An aspartate on one of the target's helices sits in the middle of this site, with charged neighbours toward one side and leucines and valines toward the other. The target is a DUF5133 domain-containing protein from Streptomyces, possibly just one domain of it, and the binder is a nanobody. Nothing here has been made or assayed, so structures and outcomes alike are predictions.

Target sequence: MLLPDRHLVADLLSRYRAWERLVLADPLDTTTRSRFEDVAYTLCVLMGQRTAREAIVKAEAYLRRIKPVPIFPEGTERVGPGVGDRP

Starting nanobody: QVQLVESGGGSVQAGGSLRLSCAASGTTFRISLMGWFRQAPGKEREGVAALSTRDGSTYYADSVKGRFTVSLDNAKNTVYLQMNSLKPEDTALYYCAAGLVSPRLVLSPEVYLYWGQGTQVTVSA

Numbering runs sequentially along each chain, with no antibody scheme. The aspartate is target D38, and the binder approaches it through CDR3. Every mutation is on the binder, and each trial is compared with the baseline, meaning the best design so far.

Trial 1 combines V101I, R104G and Y112S in CDR3. V101 rests on target Y41, T42 and V45, R104 has a salt bridge to E37 and a backbone hydrogen bond to D38, and Y112 has a backbone bond to R15. In this variant, predicted recognition of the target is far poorer than in the baseline. No reliable binding mode emerges. Glycine removes a charge and loosens the loop, which may contribute.

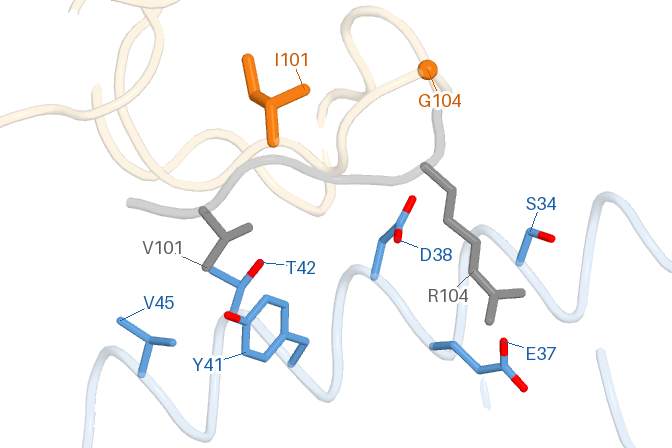
V101I and R104G laid onto the earlier pose near target E37, D38 and Y41, with old side chains gray, new ones orange and target residues blue. Throughout, dashed lines are the polar contacts of just the one model drawn; the text goes by what most predictions agree on, which may be fewer bonds.

Trial 2 pairs R30K in CDR1 with V111F in CDR3. R30 grazes target L2, V45 and L46, while V111 sits against D38 and V39. With these in place, the binder is predicted to underperform the baseline badly. Its placement becomes uncertain, perhaps because a ring is too big for the valine's space.

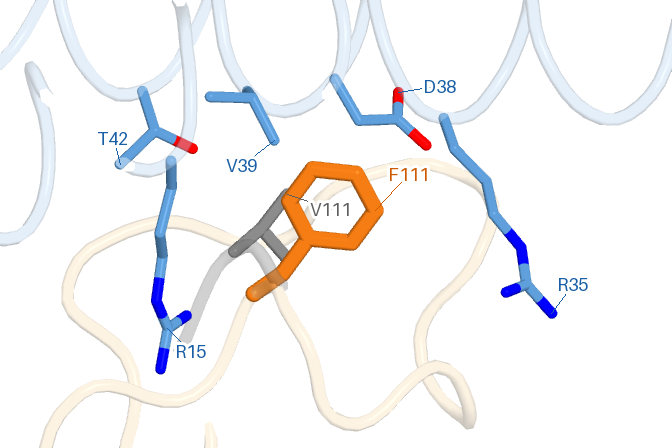
V111F beside target D38 and V39.

Trial 3 makes R30S and Y112L, changing the residue that brushes target L2, V45 and L46 and the one bonded to R15. The flag on this pair is a predicted affinity loss. There is no dependable pose, and the old contacts explain little, since leucine can still offer a backbone bond.

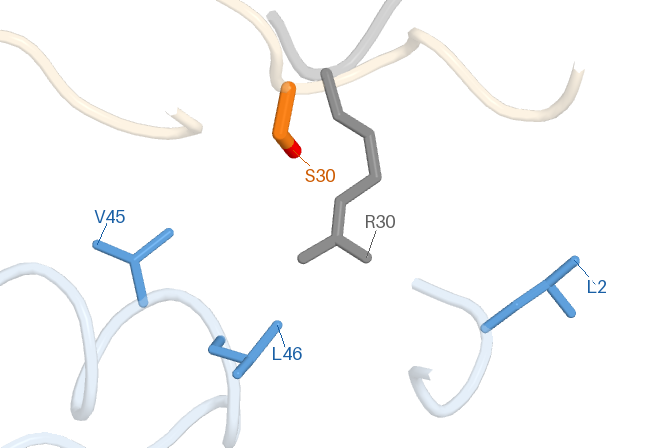
R30S near target L2, V45 and L46.

Trial 4 brings R104L, E110V and V111L. R104 pairs with target E37 and V111 touches D38 and V39. E110 forms a salt bridge with R35, lies against W19 and bonds to R15 through the backbone. The thing to know about this set is that it greatly weakens the modelled interaction. No convincing complex forms, plausibly because hydrocarbon side chains cannot replace either salt bridge.

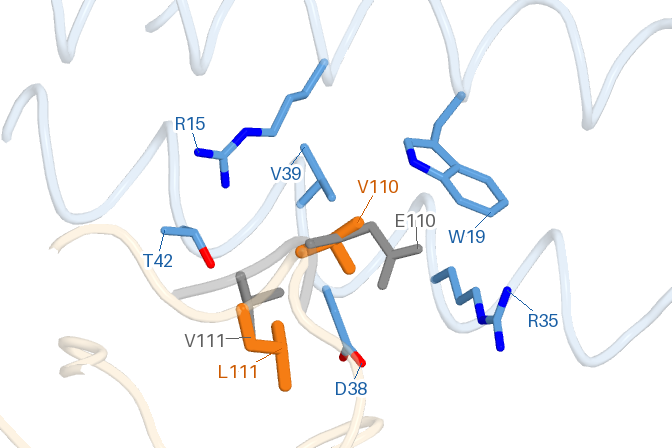
E110V and V111L laid onto the earlier pose among target W19, R35, D38 and V39.

Trial 5 tries P103I and E110I. P103 leans on target D38, and E110 engages R15, W19 and R35. Predicted recognition is poorer than in the baseline. The pose is unresolved, and losing either the proline's rigidity or the glutamate's charge could be responsible.

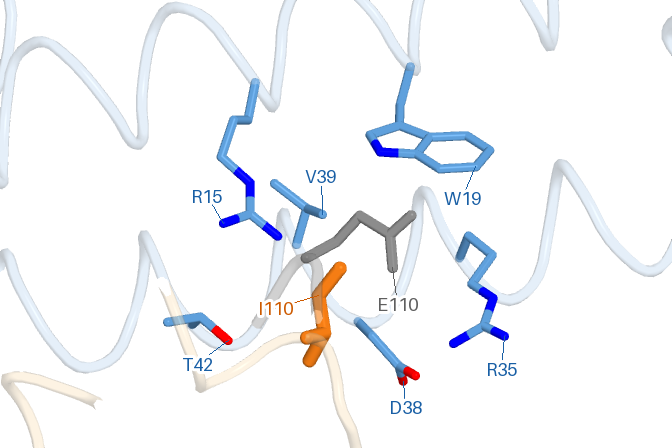
E110I with target R15, W19 and R35.

Trial 6 combines R104K with L113Y. R104 reaches target E37 and D38, while CDR3's L113 nestles among L8, L12 and T42. The binder is expected to fall far short of the baseline. It finds no trustworthy orientation even though lysine keeps the charge, so arginine's shape, leucine's fit or both may matter.

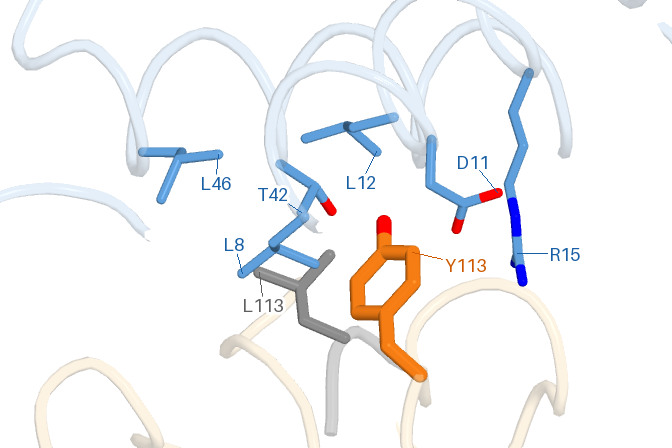
L113Y among target L8, L12 and T42.

Trial 7 makes L105F and L113G. L105 lies on target S34 and R35 with a backbone bond to D38, and L113 covers L8, L12 and T42. The flag here is a large predicted affinity loss. The complex is poorly defined. Glycine would leave the target's leucine patch uncovered, though the added bulk at 105 could also hurt.

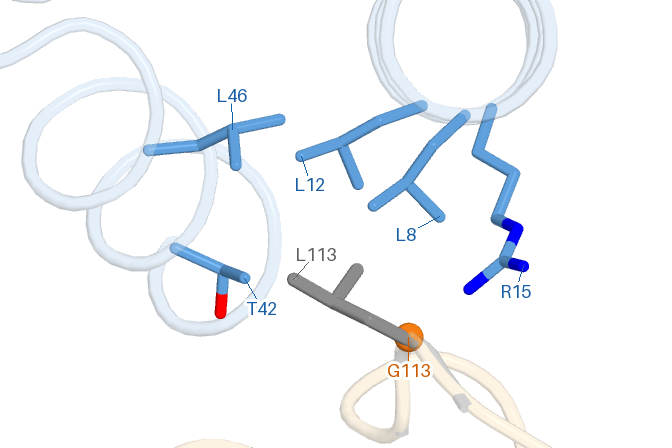
L113G laid onto the earlier pose by target L8, L12 and T42.

Trial 8 pairs R104N with L113V, altering the partner of target E37 and the residue covering L8 and L12. Together they weaken the predicted interaction. No firm pose is available, but both replacements are shorter and may fall short of their partners, and asparagine is also uncharged.

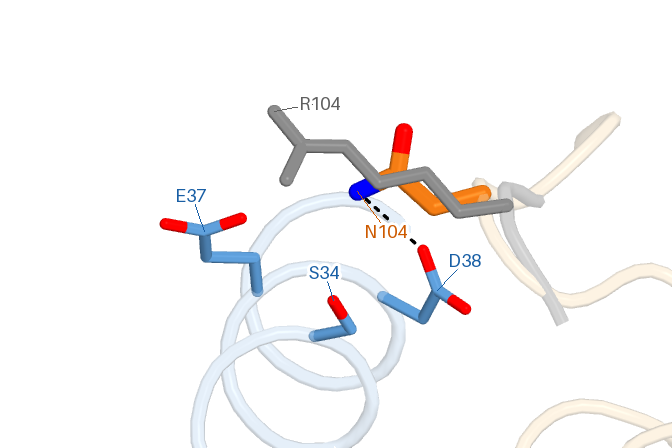
R104N near target S34, E37 and D38.

Trial 9 introduces F29S in CDR1 and G99T in CDR3. F29 rests on target L2, and G99 has no lasting contact. Predicted recognition is greatly improved over the baseline, so both mutations carry forward. S29 makes no steady contact and T99 only skims T42. Elsewhere, binder E110 gains packing against target R35 and V39, while binder L100 eases off L46. Threonine may restrict the loop's flexibility and help seat it, but neither mutation is tested alone.

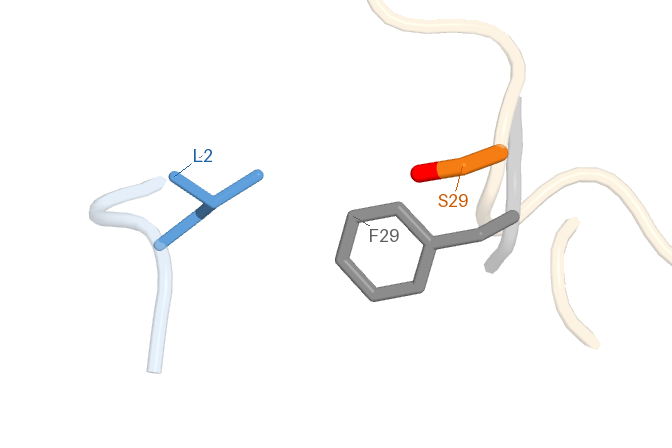
F29S near target L2.

Trial 10 makes R54K in CDR2, plus L105T and P109E in CDR3. R54 has no persistent contact, L105 touches target S34, R35 and D38, and P109 grazes R15 and R35. The binder is predicted to outperform the baseline, and all three are kept. T105 gives up S34, retains R35 and the backbone bond, and adds a hydrogen bond to D38. K54 stays clear of the target and E109 just brushes R15. A small hydroxyl-bearing residue plausibly suits this polar spot, although the credit cannot be divided.

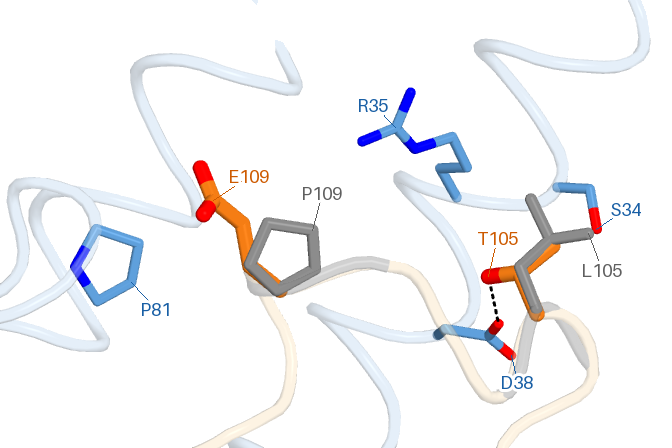
L105T and P109E near target S34, R35 and D38, with the old binder laid onto the new pose.

Trial 11 tries V101N and R104N. V101 contacts target Y41, T42 and V45, and R104 holds E37 and D38. The flag on this pair is a steep predicted drop in affinity. No credible pose remains. Likely costs are a polar amide on a largely nonpolar surface and a missing salt bridge.

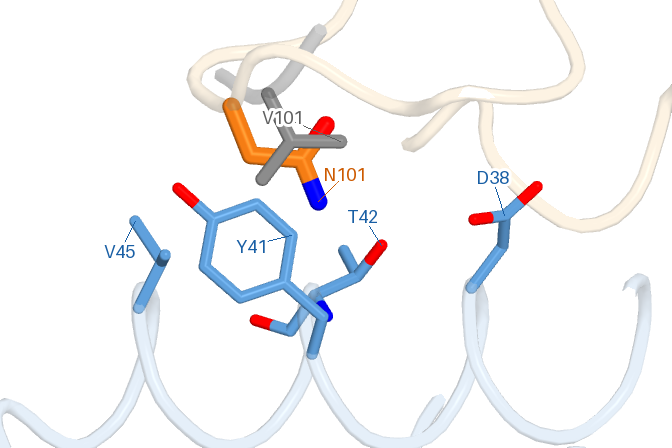
V101N laid onto the earlier pose against target Y41, T42 and V45.

Trial 12 combines R30I with L113T. R30 now only grazes target V45, and L113 sits on L8, L12 and T42. These mutations sharply weaken the modelled interaction. The binder cannot be placed with confidence, perhaps because threonine is too short and polar for the leucine patch.

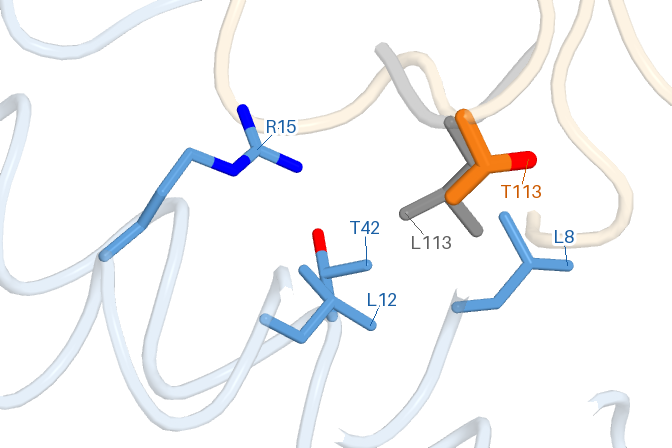
L113T by target L8, L12 and T42.

Trial 13 brings R30D, L100V and V111L. R30 skims target V45, L100 skims V45 and L46, and V111 touches D38 and V39. Predicted recognition is far poorer than in the baseline. The pose shifts, with D30 out of contact, V100 grazing V45 and L111 keeping only D38. Binder P103 and T105 lose their packing, and R104 loses its backbone bond to D38. New polar links, from binder E44 to R35, S108 to D38 and E110 to R15, do not compensate. The larger residue at 111 may be levering the loop away.

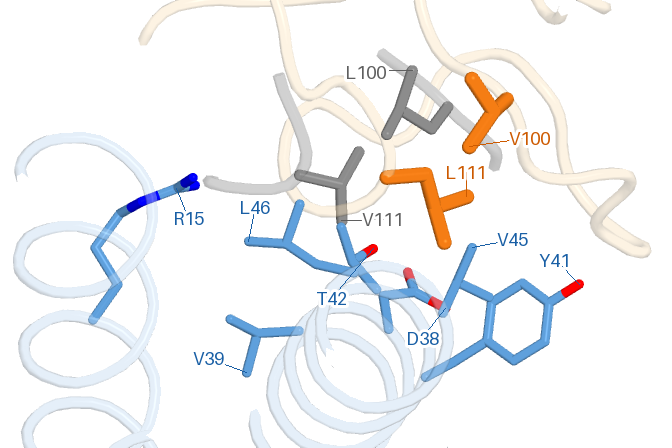
V111L and L100V with target D38, V39 and V45.

Trial 14 makes L100I, E109V and V111F. L100 lightly touches target V45 and L46, E109 brushes R15, and V111 rests on D38 and V39. The binder is expected to underperform the baseline. I100 settles on V45, V109 skims R15 and R35, and F111 trades V39 for Y41. The pose moves, and the same contacts from binder P103, R104 and T105 go, despite new bonds from S108 and E110. Seeing this with two different large residues at 111 supports crowding as the cause.

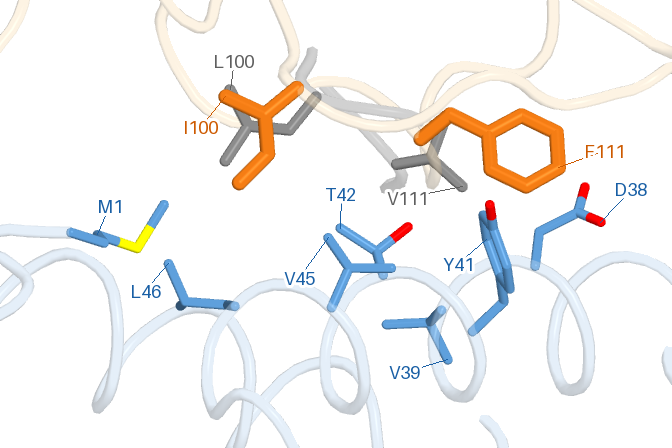
V111F and L100I with target D38, Y41 and V45.

Trial 15 pairs L100W with E110I. L100 grazes target V45 and L46, while E110 engages R15, W19, R35 and V39. The flag is a large predicted loss of affinity. No reliable arrangement appears. Isoleucine cannot pair with R35, and tryptophan may be too bulky as well.

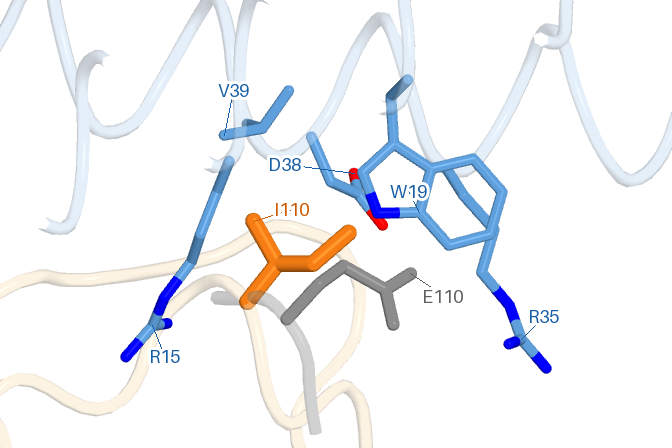
E110I among target R15, W19, R35 and V39.

Trial 16 tries L100F, S102V and E109P in CDR3. L100 skims target V45 and L46, S102 has no stable contact, and E109 brushes R15. The set weakens the predicted interaction. F100 lies against T42, V45 and L46, V102 grazes Y41, and P109 grazes R15 and R35. The pose shifts, however, and binder L113 lets go of L12 and T42. The ring may be gaining its contacts at that leucine's expense.

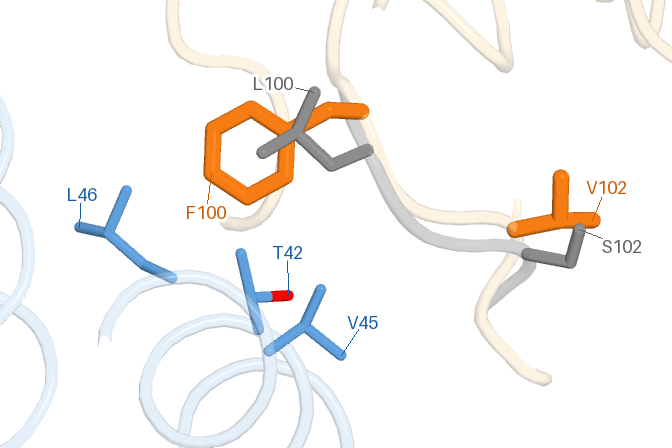
L100F and S102V near target T42, V45 and L46.

Trial 17 combines L100V, Y112D and L113N. L100 brushes target V45 and L46, Y112 bonds to R15, and L113 covers L8, L12 and T42. Predicted recognition falls far below the baseline. The pose is indeterminate, as might be expected when polar residues replace the loop's hydrophobic stretch.

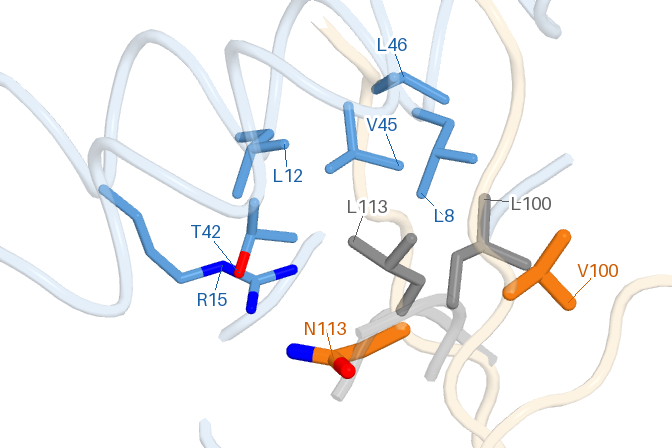
L113N and L100V laid onto the earlier pose near target L8, L12, V45 and L46.

Trial 18 makes S102V and S108G in CDR3. S102 has no regular partner, and S108 just reaches target R35. The binder is predicted to outperform the baseline, and both mutations stay. V102 makes no steady contact and G108 still only grazes R35. Binder L100 regains its packing on L46, while T105 loses its extra bond to D38. The contacts do not readily explain the gain, so loop shape may be responsible. S102V also appears in trial 16, with the opposite outcome, which shows how much its companions matter.

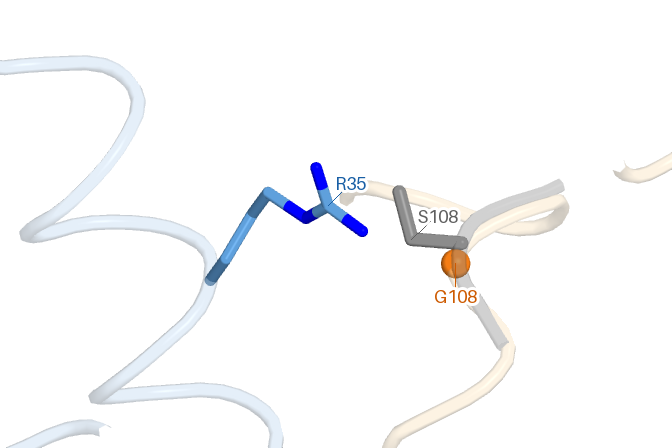
S108G beside target R35.

The best design overall is the trial 18 variant, carrying F29S, R54K, G99T, S102V, L105T, S108G and P109E. It is predicted to bind far better than the start, with a confidently modelled interface.

Final nanobody: QVQLVESGGGSVQAGGSLRLSCAASGTTSRISLMGWFRQAPGKEREGVAALSTKDGSTYYADSVKGRFTVSLDNAKNTVYLQMNSLKPEDTALYYCAATLVVPRTVLGEEVYLYWGQGTQVTVSA

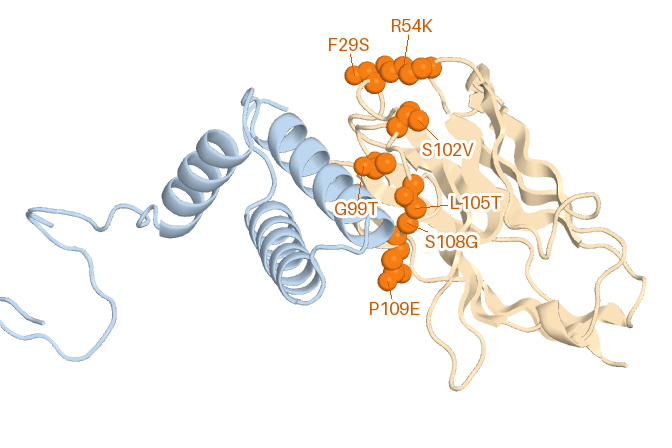
The whole final complex, with the target pale blue, the binder pale orange and side chains that differ from the start as orange spheres.

The predictions favor a CDR3 that matches both the charged and the nonpolar parts of this helical surface. On the charged side, they favor binder R104, which ends up salt-bridged to target E37 and D38, and binder E110, which pairs with R35 and lies on W19 and V39. Target D38 takes backbone bonds from binder 104 and 105, with P103 against it and threonine a suitable choice at 105. Target R15 takes backbone bonds from binder E110 and Y112.

On the nonpolar side, they favor moderately sized aliphatic residues: binder V101 on target Y41, T42 and V45, V111 on D38 and V39, L113 on L8, L12 and T42, and L100 on V45 and L46. Binder Y114 adds cover on L8, and R30 bonds to the backbone of V45.

They disfavor removing the charge at 104 or 110, enlarging 111, putting rings at 100, and replacing R30, V101, Y112 or L113. Every trial changes several residues, so these are patterns across variants rather than isolated effects. The predicted gains all come from keeping those core residues and adjusting the positions around them.